# Fitting an antibody to a surface of grease and charge

This site mixes oily helical side chains with lysine, arginine and glutamate. A binder has to cover the nonpolar surface without stranding a charge away from water or a partner. The target is a TonB C-terminal domain-containing protein from Sphingobium phenoxybenzoativorans, and the binder is an antibody Fv.

Target sequence: MRYQLALLATFAIPSFACAQTLPPMPTSLESTERLTLPKAARTTAMSSLKGFAAIERGKCKTPVSVQNKLSTVSVPMFVLVSGTGNVSKIVPLNTDCPGLDTVAATEQLRMMKGNTPVPADGQPHWYWTTLDFSVEFQG

Starting design: VH: EVQLQESGPGLVKPSQSLSLTCTVTGYSITSGNYWNWLRQLPGNKLEWMGYIDYRGNTHYNPSLKRRISITRDTSKNQFFLQLNSVTTEDTATYYCARLRWFGASFPGYWGQGTSVTVSS VL: DIQMTQTTSSLSASLGDRVTISCRASQDISGFLNWYQQKPDGTVKLLIYYSDELESGVPSRFSGSGSGTDYSLTISNLDQDDIATYFCQQLDEYPFTFGGGTKLEIK

The predicted pose of the binder on its target:
Amino acid sequence: MRYQLALLATFAIPSFACAQTLPPMPTSLESTERLTLPKAARTTAMSSLKGFAAIERGKCKTPVSVQNKLSTVSVPMFVLVSGTGNVSKIVPLNTDCPGLDTVAATEQLRMMKGNTPVPADGQPHWYWTTLDFSVEFQG
Amino acid sequence: EVQLQESGPGLVKPSQSLSLTCTVTGYSITSGNYWNWLRQLPGNKLEWMGYIDYRGNTHYNPSLKRRISITRDTSKNQFFLQLNSVTTEDTATYYCARLRWFGASFPGYWGQGTSVTVSS
Amino acid sequence: DIQMTQTTSSLSASLGDRVTISCRASQDISGFLNWYQQKPDGTVKLLIYYSDELESGVPSRFSGSGSGTDYSLTISNLDQDDIATYFCQQLDEYPFTFGGGTKLEIK
């Protein structure tokens, strides 16, 4: 009896094509998942030399830590990954040094080529990560 | 002042190994920097061959990857080039050098160069 | 490999002249380019690093410029001591390739 009423429903009509909605960029690292690459990767010596060159050219005030003659700078960033595991956007968070940000974004993209996690729900996903660039130059 | 000086045999027979020494004075090769080998082939063809860095890690030109080895003796402040299975096309002037990327790094210097002929 | 092209293989100029030597990369090298002077005896001296930074001890009449793929070395007030071959080198990615050189002669 009741089941005959359920068979009268027709649903051929209500499908709308879903527009892919990109999630808004995060506002904090604490609320954002840390990026984990399928294969471990590191910044190259070349990228570190370029990073420090860009700091000098730009006369940047980026904090540099020195320990045991090793100068290190860190660049945090947000990374947007598509639902199919492609890099959609890289946003370095060091606004004081555009040249360093460019080096960091380029290096992050290189590390993720063929090496990008696929979000489990198949939707675009923001991650955060930090790249460290180090040179041993000084006495 | 930092100085680099190449030394080694000026004549090598085909199929043998070429071995050169770079002696560094005025800076410890373990304190920093990248210690390079380069060569100039006939016709002004400069070629970067590879380096050994201050930690002992190496990077080689892919064109030489199977034949080249760069090593060091930190107690003598020297680094070495070995090029295996040489042919007459390896006849060149060989240089050791410290390259420069930015201002806070050390000044770039080249050794004076050493001529190597590969001939029977 | 990044190809570095110096289309002018030799230049002839007079003392006191200004000359410009060109170097072109096969891709954007982001200013990671050095200029070298090789004297007739084979000795090599760094003139310019990072496209336009003057090396210590190099006269200010040498200058570098350019960006992207196109770079230049300018030598002002040419002196007899400037008789040399000039090379560019990219340091953007391995292997660090050189231009073919430009030989400068004084009339």

Every structure and effect described here comes from a computed assessment of the interface, not from measurement. Binder residues are marked VH or VL and numbered sequentially along each chain; unmarked residues belong to the target. Each candidate is built on, and compared with, the best design so far.

## 1. VH Y54F + F102M

VH Tyr54 rests on Glu136, and VH Phe102 lies against Phe52, Ala53 and Glu56. Are these changes a predicted gain, loss or wash?

A loss, and the starting design stays. The candidate has no reliable pose, so its contacts are unknown. Flexible methionine may cover the helix less well than a ring, but the missing tyrosine hydroxyl could also matter.

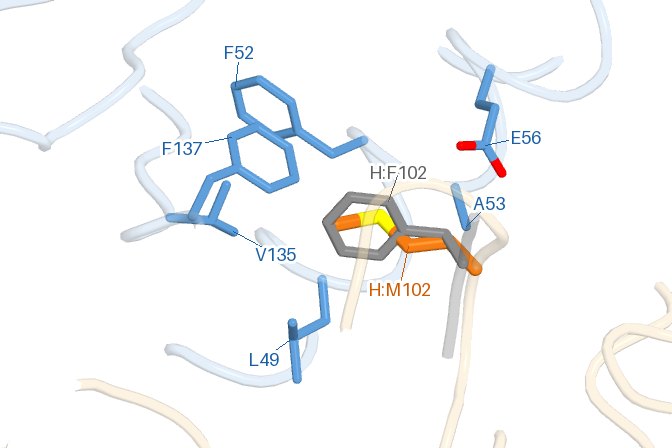
VH F102M near Leu49, Phe52, Ala53 and Glu56, with the old side chain gray, the new one orange and target residues blue. Throughout, dashed lines are the polar contacts of just the one model drawn; only those that persist from model to model count as bonds in the text.

## 2. VH Y34F + F106L

VH Tyr34 sits against Ala45 and Leu49, while VH Phe106 grazes Phe137. Does this pair help or harm predicted binding?

It helps, and both changes carry forward. VH Phe34 adds Met46 to its contacts, VH Leu106 meets Gln138, and VH Phe102 now reaches Leu49 and Phe137. Shedding a hydroxyl plausibly suits the oily patch, though either change could be responsible.

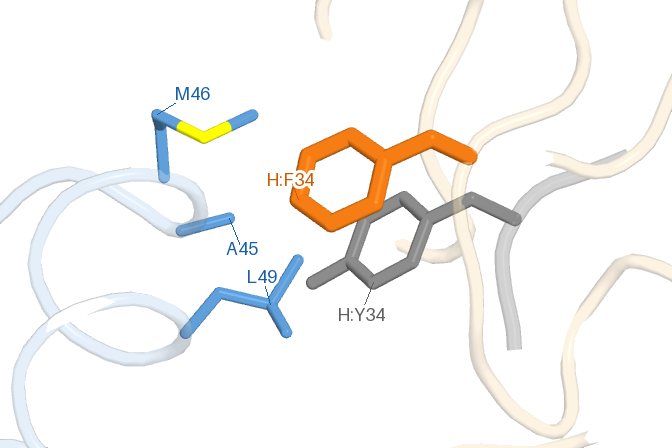
VH Y34F beside Ala45, Met46 and Leu49.

## 3. VH F34L

VH Phe34 covers Ala45, Met46 and Leu49. Is leucine here likely to harm binding?

No, it is predicted to be about neutral, and phenylalanine stays. VH Leu34 holds only Leu49, and VH Trp101 loses Met46. The thinner packing costs little, suggesting that a ring is not essential here.

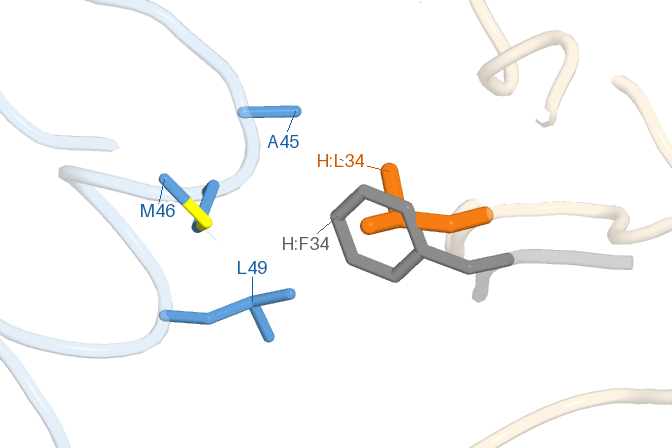
VH F34L beside Ala45, Met46 and Leu49.

## 4. VH S31G + F102Y + VL Y50E

VH Ser31 skims Glu136. VH Phe102 contacts Leu49, Phe52, Ala53, Glu56 and Phe137, and VL Tyr50 both packs and hydrogen-bonds with Ala53 and Arg57. With only these differences, would predicted binding stay the same?

No, it would fall sharply, so the changes are dropped. No dependable pose emerges. Glutamate might seem a match for Arg57, but it gives up the ring's packing, and the added hydroxyl on VH Tyr102 may suit its largely nonpolar surroundings poorly.

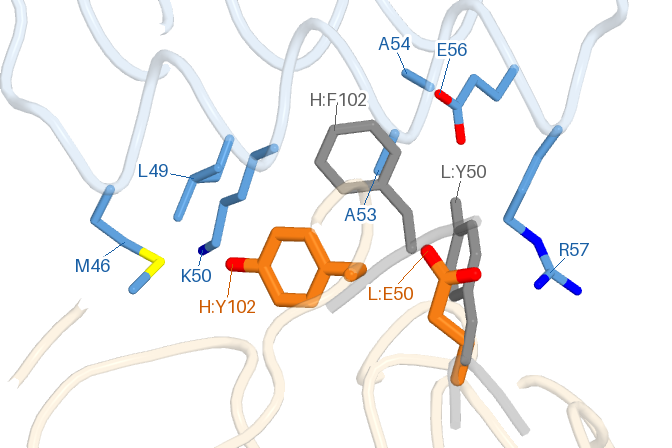
VH F102Y + VL Y50E near Leu49, Ala53, Glu56 and Arg57.

## 5. VL F32D + D92Y + Y94H

VL Phe32 leans on Lys50 and Ala53, VL Asp92 forms a salt bridge and a backbone hydrogen bond with Lys50, and VL Tyr94 touches Met46. What does the prediction show: gain, loss or wash?

A large loss, and nothing is kept. The binder cannot be placed with confidence. Removing Lys50's aromatic cover and its existing charge partner together is a plausible cause, although histidine may also serve Met46 less well.

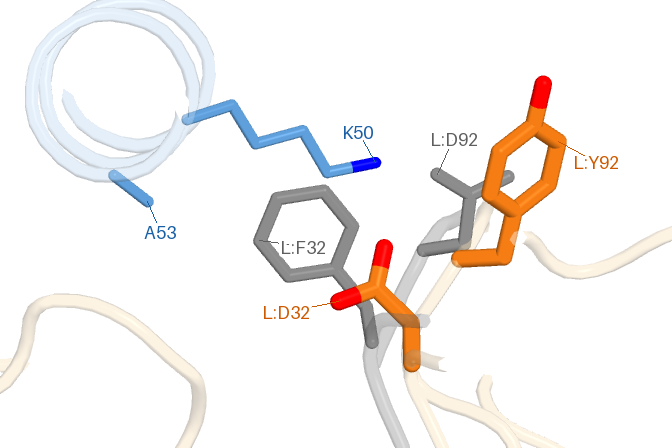
VL F32D + D92Y near Lys50 and Ala53.

## 6. VH G32L + VL L91H

VH Gly32 only brushes Glu136, as VL Leu91 does Lys50. Do these larger or more polar residues help or harm modelled binding?

They harm it and are set aside. VH Leu32 settles against Glu136, while VL His91 just skims Met46 and Lys50. Elsewhere, VH Leu106 loses Gln138 and VL Phe32 loses Ala53. The new side chains may nudge the loops out of their earlier fit.

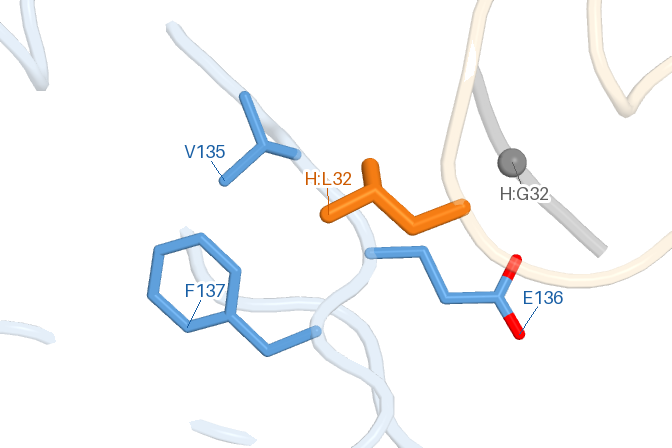
VH G32L near Val135, Glu136 and Phe137.

## 7. VH R55S + A104G + VL S30L

VH Arg55 lies near the similarly charged Arg42. VH Ala104 touches Phe137 and hydrogen-bonds to Glu56 through its backbone, and VL Ser30 has no lasting contact. Are these changes likely to be harmful?

No, they are predicted to be beneficial, and this becomes the best design so far. VH Ser55 stands clear of the target. VH Gly104 keeps the backbone bond but loses Phe137, and VH Leu106 leaves Gln138.

VL Leu30 reaches Thr102 and Thr106 on a second helix, where VL Phe32 picks up Val103. VL Asp92 gains a backbone bond to Arg110, though it also nears the negative Glu107. Wider packing and relief of the arginine repulsion may both contribute.

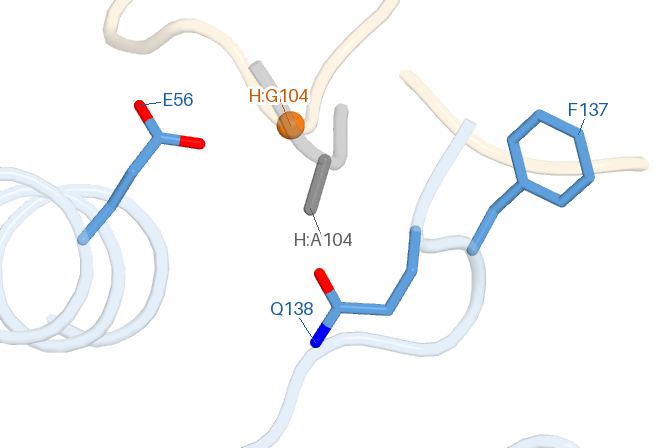
VH A104G near Glu56, Phe137 and Gln138.

## 8. VH F102H + VL L30M + Y50V

VH Phe102 spans Leu49, Phe52, Ala53 and Glu56. VL Leu30 lies on Thr102 and Thr106, and VL Tyr50 on Ala53 and Arg57. If nothing else differed, would modelled binding hold steady?

No, it would drop steeply, and the candidate is discarded. Its pose is uncertain. Histidine is more polar than phenylalanine, and valine lacks tyrosine's reach, so both could weaken packing along the helix. The methionine's share is unknown.

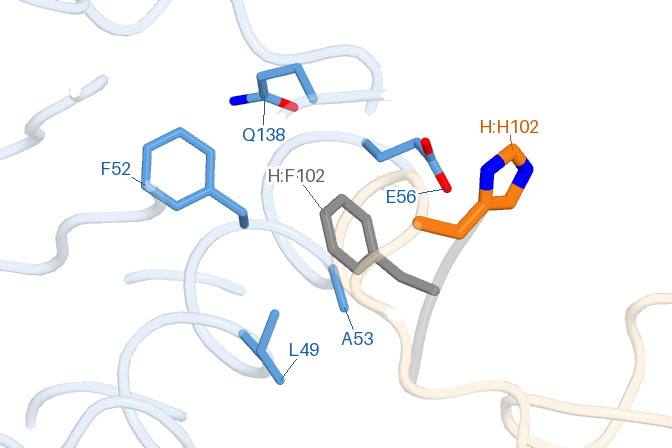
VH F102H near Leu49, Phe52, Ala53 and Glu56, with the candidate overlaid on the earlier design's pose.

## 9. VH F34Y + F102I + G103N

VH Phe34 contacts Ala45 and Leu49, VH Phe102 covers the stretch from Leu49 to Glu56, and the backbone of VH Gly103 bonds to Glu56. Is the computed result a gain, a loss or a wash?

A heavy loss, with no trustworthy pose, so the best design so far stands. The starting design accommodates VH Tyr34, which casts more suspicion on the other changes. Branched isoleucine may be a poor substitute for a flat ring.

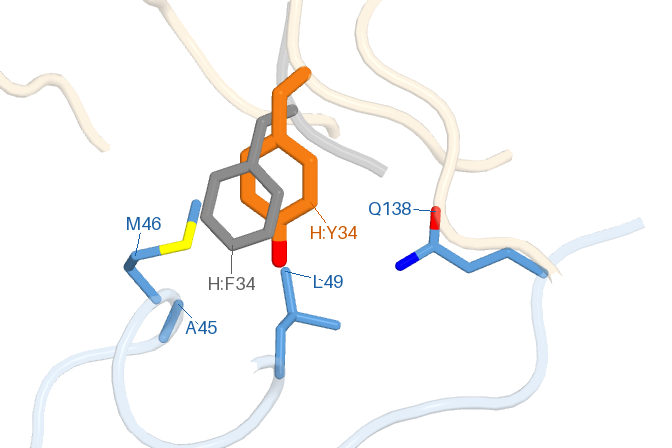
VH F34Y near Ala45, Met46 and Leu49.

## 10. VH F34I + VL F32Y + D92E

VH Phe34 touches Ala45 and Leu49, and VL Phe32 touches Lys50, Ala53 and Val103. VL Asp92 makes salt bridges and backbone bonds with Lys50 and Arg110, close to Glu107. Do these conservative changes help or harm predicted binding?

They harm it greatly and are not adopted. The model finds no convincing placement. An extra hydroxyl or a longer acid may not fit the space around Lys50, and isoleucine need not behave as leucine does at VH position 34.

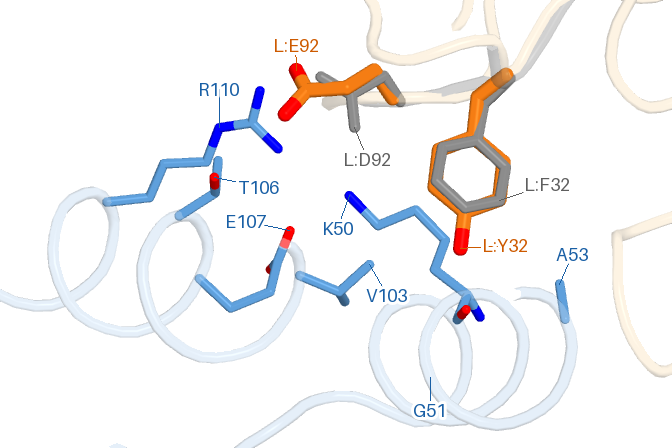
VL F32Y + D92E near Lys50, Val103, Glu107 and Arg110, with the candidate overlaid on the earlier design's pose.

## 11. VH Y27W + VL F32S + D52L

VH Tyr27 makes no regular target contact. VL Phe32 nestles against Lys50, Ala53 and Val103, and VL Asp52 forms a salt bridge with Arg57. Is this set likely to hurt binding?

Yes, the predicted damage is large, and the set is rejected. The pose is unresolved. Serine is probably too small to span both helices, and leucine cannot pair with Arg57's charge.

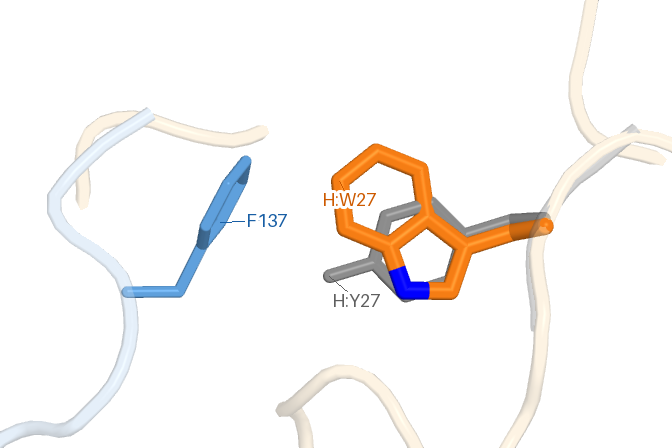
VH Y27W with Phe137, the candidate overlaid on the earlier design's pose.

## 12. VH W101I + G103K + L106G

VH Trp101 lies on Met46 and Leu49, VH Gly103 has its backbone bond to Glu56, and VH Leu106 has no persistent contact. With these as the only differences, would predicted binding be unchanged?

No, it would increase, and all three carry forward. VH Ile101 keeps Met46 and Leu49 and adds Lys50, while VL Tyr94 gains a hydrogen bond to Thr44. VH Lys103 only grazes Glu56, without the backbone bond or a salt bridge, and VH Gly106 stays out of contact. Smaller side chains may let the loop sit more snugly, but no change is tested alone.

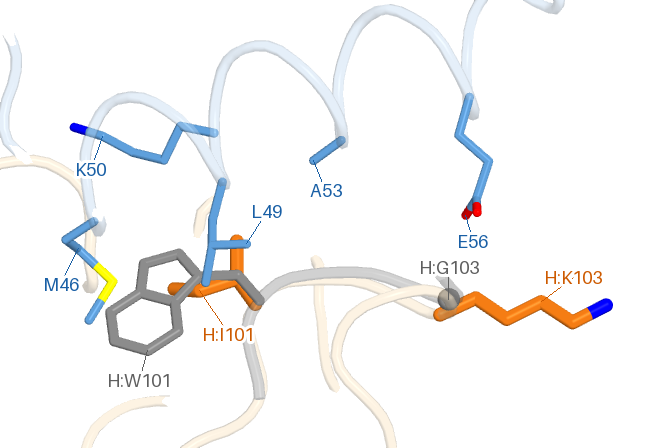
VH W101I + G103K near Met46, Leu49, Lys50 and Glu56.

## 13. VH F34L + VL F32Y + D52N

VH Phe34 covers Ala45, Met46 and Leu49. VL Phe32 meets Lys50, Ala53 and Val103, and VL Asp52 pairs with Arg57. Does the model expect a gain, a loss or a wash?

A large loss, and the changes are left behind. The binder shifts: VL Tyr32 moves to Thr44 and Met46 and hydrogen-bonds to Glu107. VL Asn52 loses Arg57, VH Leu34 scarcely reaches Leu49, VL Leu30 leaves Thr102 and Val103, and VH Tyr51 leaves Met46. Since F34L alone is about neutral in an earlier design, the VL changes are the likelier cause.

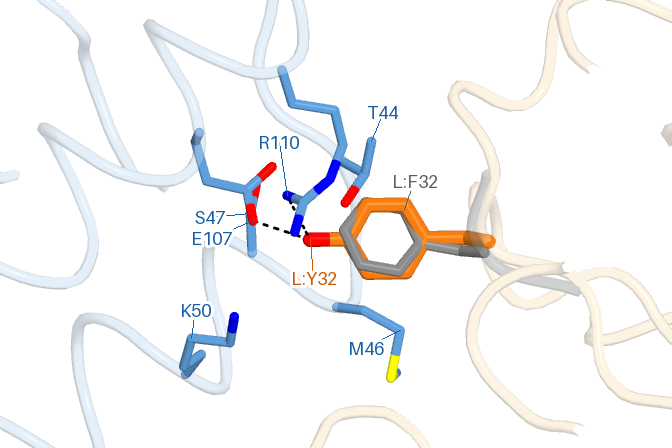
VL F32Y near Thr44, Met46, Lys50 and Glu107, with the earlier binder overlaid on the candidate's pose.

## 14. VH N33Q

VH Asn33 has no consistent contact with the target. Does lengthening it help or harm predicted binding?

It helps, and the change is kept. VH Gln33 has no steady contact either, but VH Tyr54 gains a hydrogen bond to the backbone of Glu136. The effect is probably indirect, perhaps through an adjustment of neighboring loops.

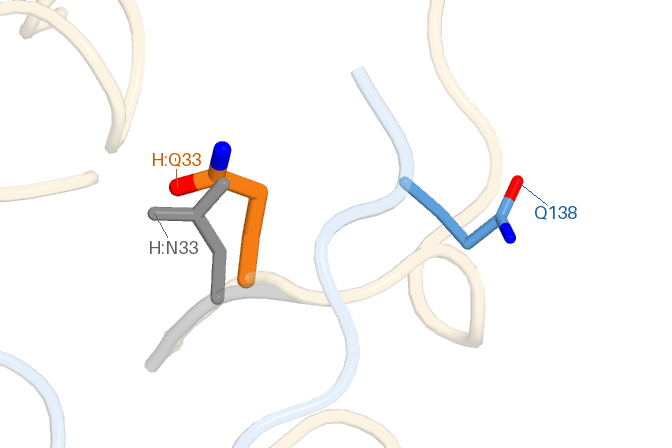
VH N33Q shown with Gln138.

## What the target wants

Candidate 14 is the best overall, with a confidently modelled interface and far better predicted binding than the start. It carries VH N33Q + Y34F + R55S + W101I + G103K + A104G + F106G and VL S30L.

Final design: VH: EVQLQESGPGLVKPSQSLSLTCTVTGYSITSGQFWNWLRQLPGNKLEWMGYIDYSGNTHYNPSLKRRISITRDTSKNQFFLQLNSVTTEDTATYYCARLRIFKGSGPGYWGQGTSVTVSS VL: DIQMTQTTSSLSASLGDRVTISCRASQDILGFLNWYQQKPDGTVKLLIYYSDELESGVPSRFSGSGSGTDYSLTISNLDQDDIATYFCQQLDEYPFTFGGGTKLEIK

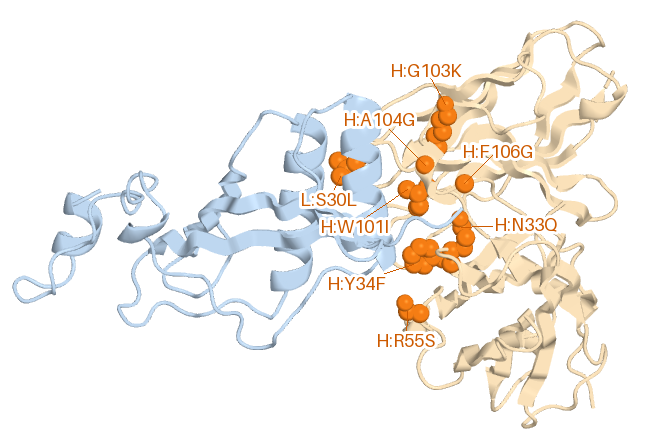
The final complex, with the target pale blue, the binder pale orange and side chains that differ from the start as orange spheres.

The predictions favor nonpolar cover for Ala45, Met46 and Leu49, supplied chiefly by VH Phe34 and VH Ile101, with VL Tyr94 and VL Phe96 also on Met46. Neither VH position seems to require a ring. Farther along, they favor aromatics: VH Phe102 across Leu49 to Glu56, VL Phe32 between Lys50, Ala53 and Val103, and VL Tyr50 on Ala53 and Arg57. Every candidate replacing one of these three fares worse, though always alongside other changes. VL Leu30 extends the packing to Thr102, Val103 and Thr106.

Around this core, the favored design meets positive charges with acids: VL Asp52 and VL Glu53 at Arg57, VL Asp92 at Lys50 and Arg110, and VL Glu93 at Arg110. The backbone of VH Gly104 holds Glu56, and VH Tyr54 holds the backbone of Glu136.

The predictions caution against shrinking the three key rings or making them more polar, disturbing the acids at VL positions 52 and 92 and, more tentatively, placing a positive charge beside Arg42.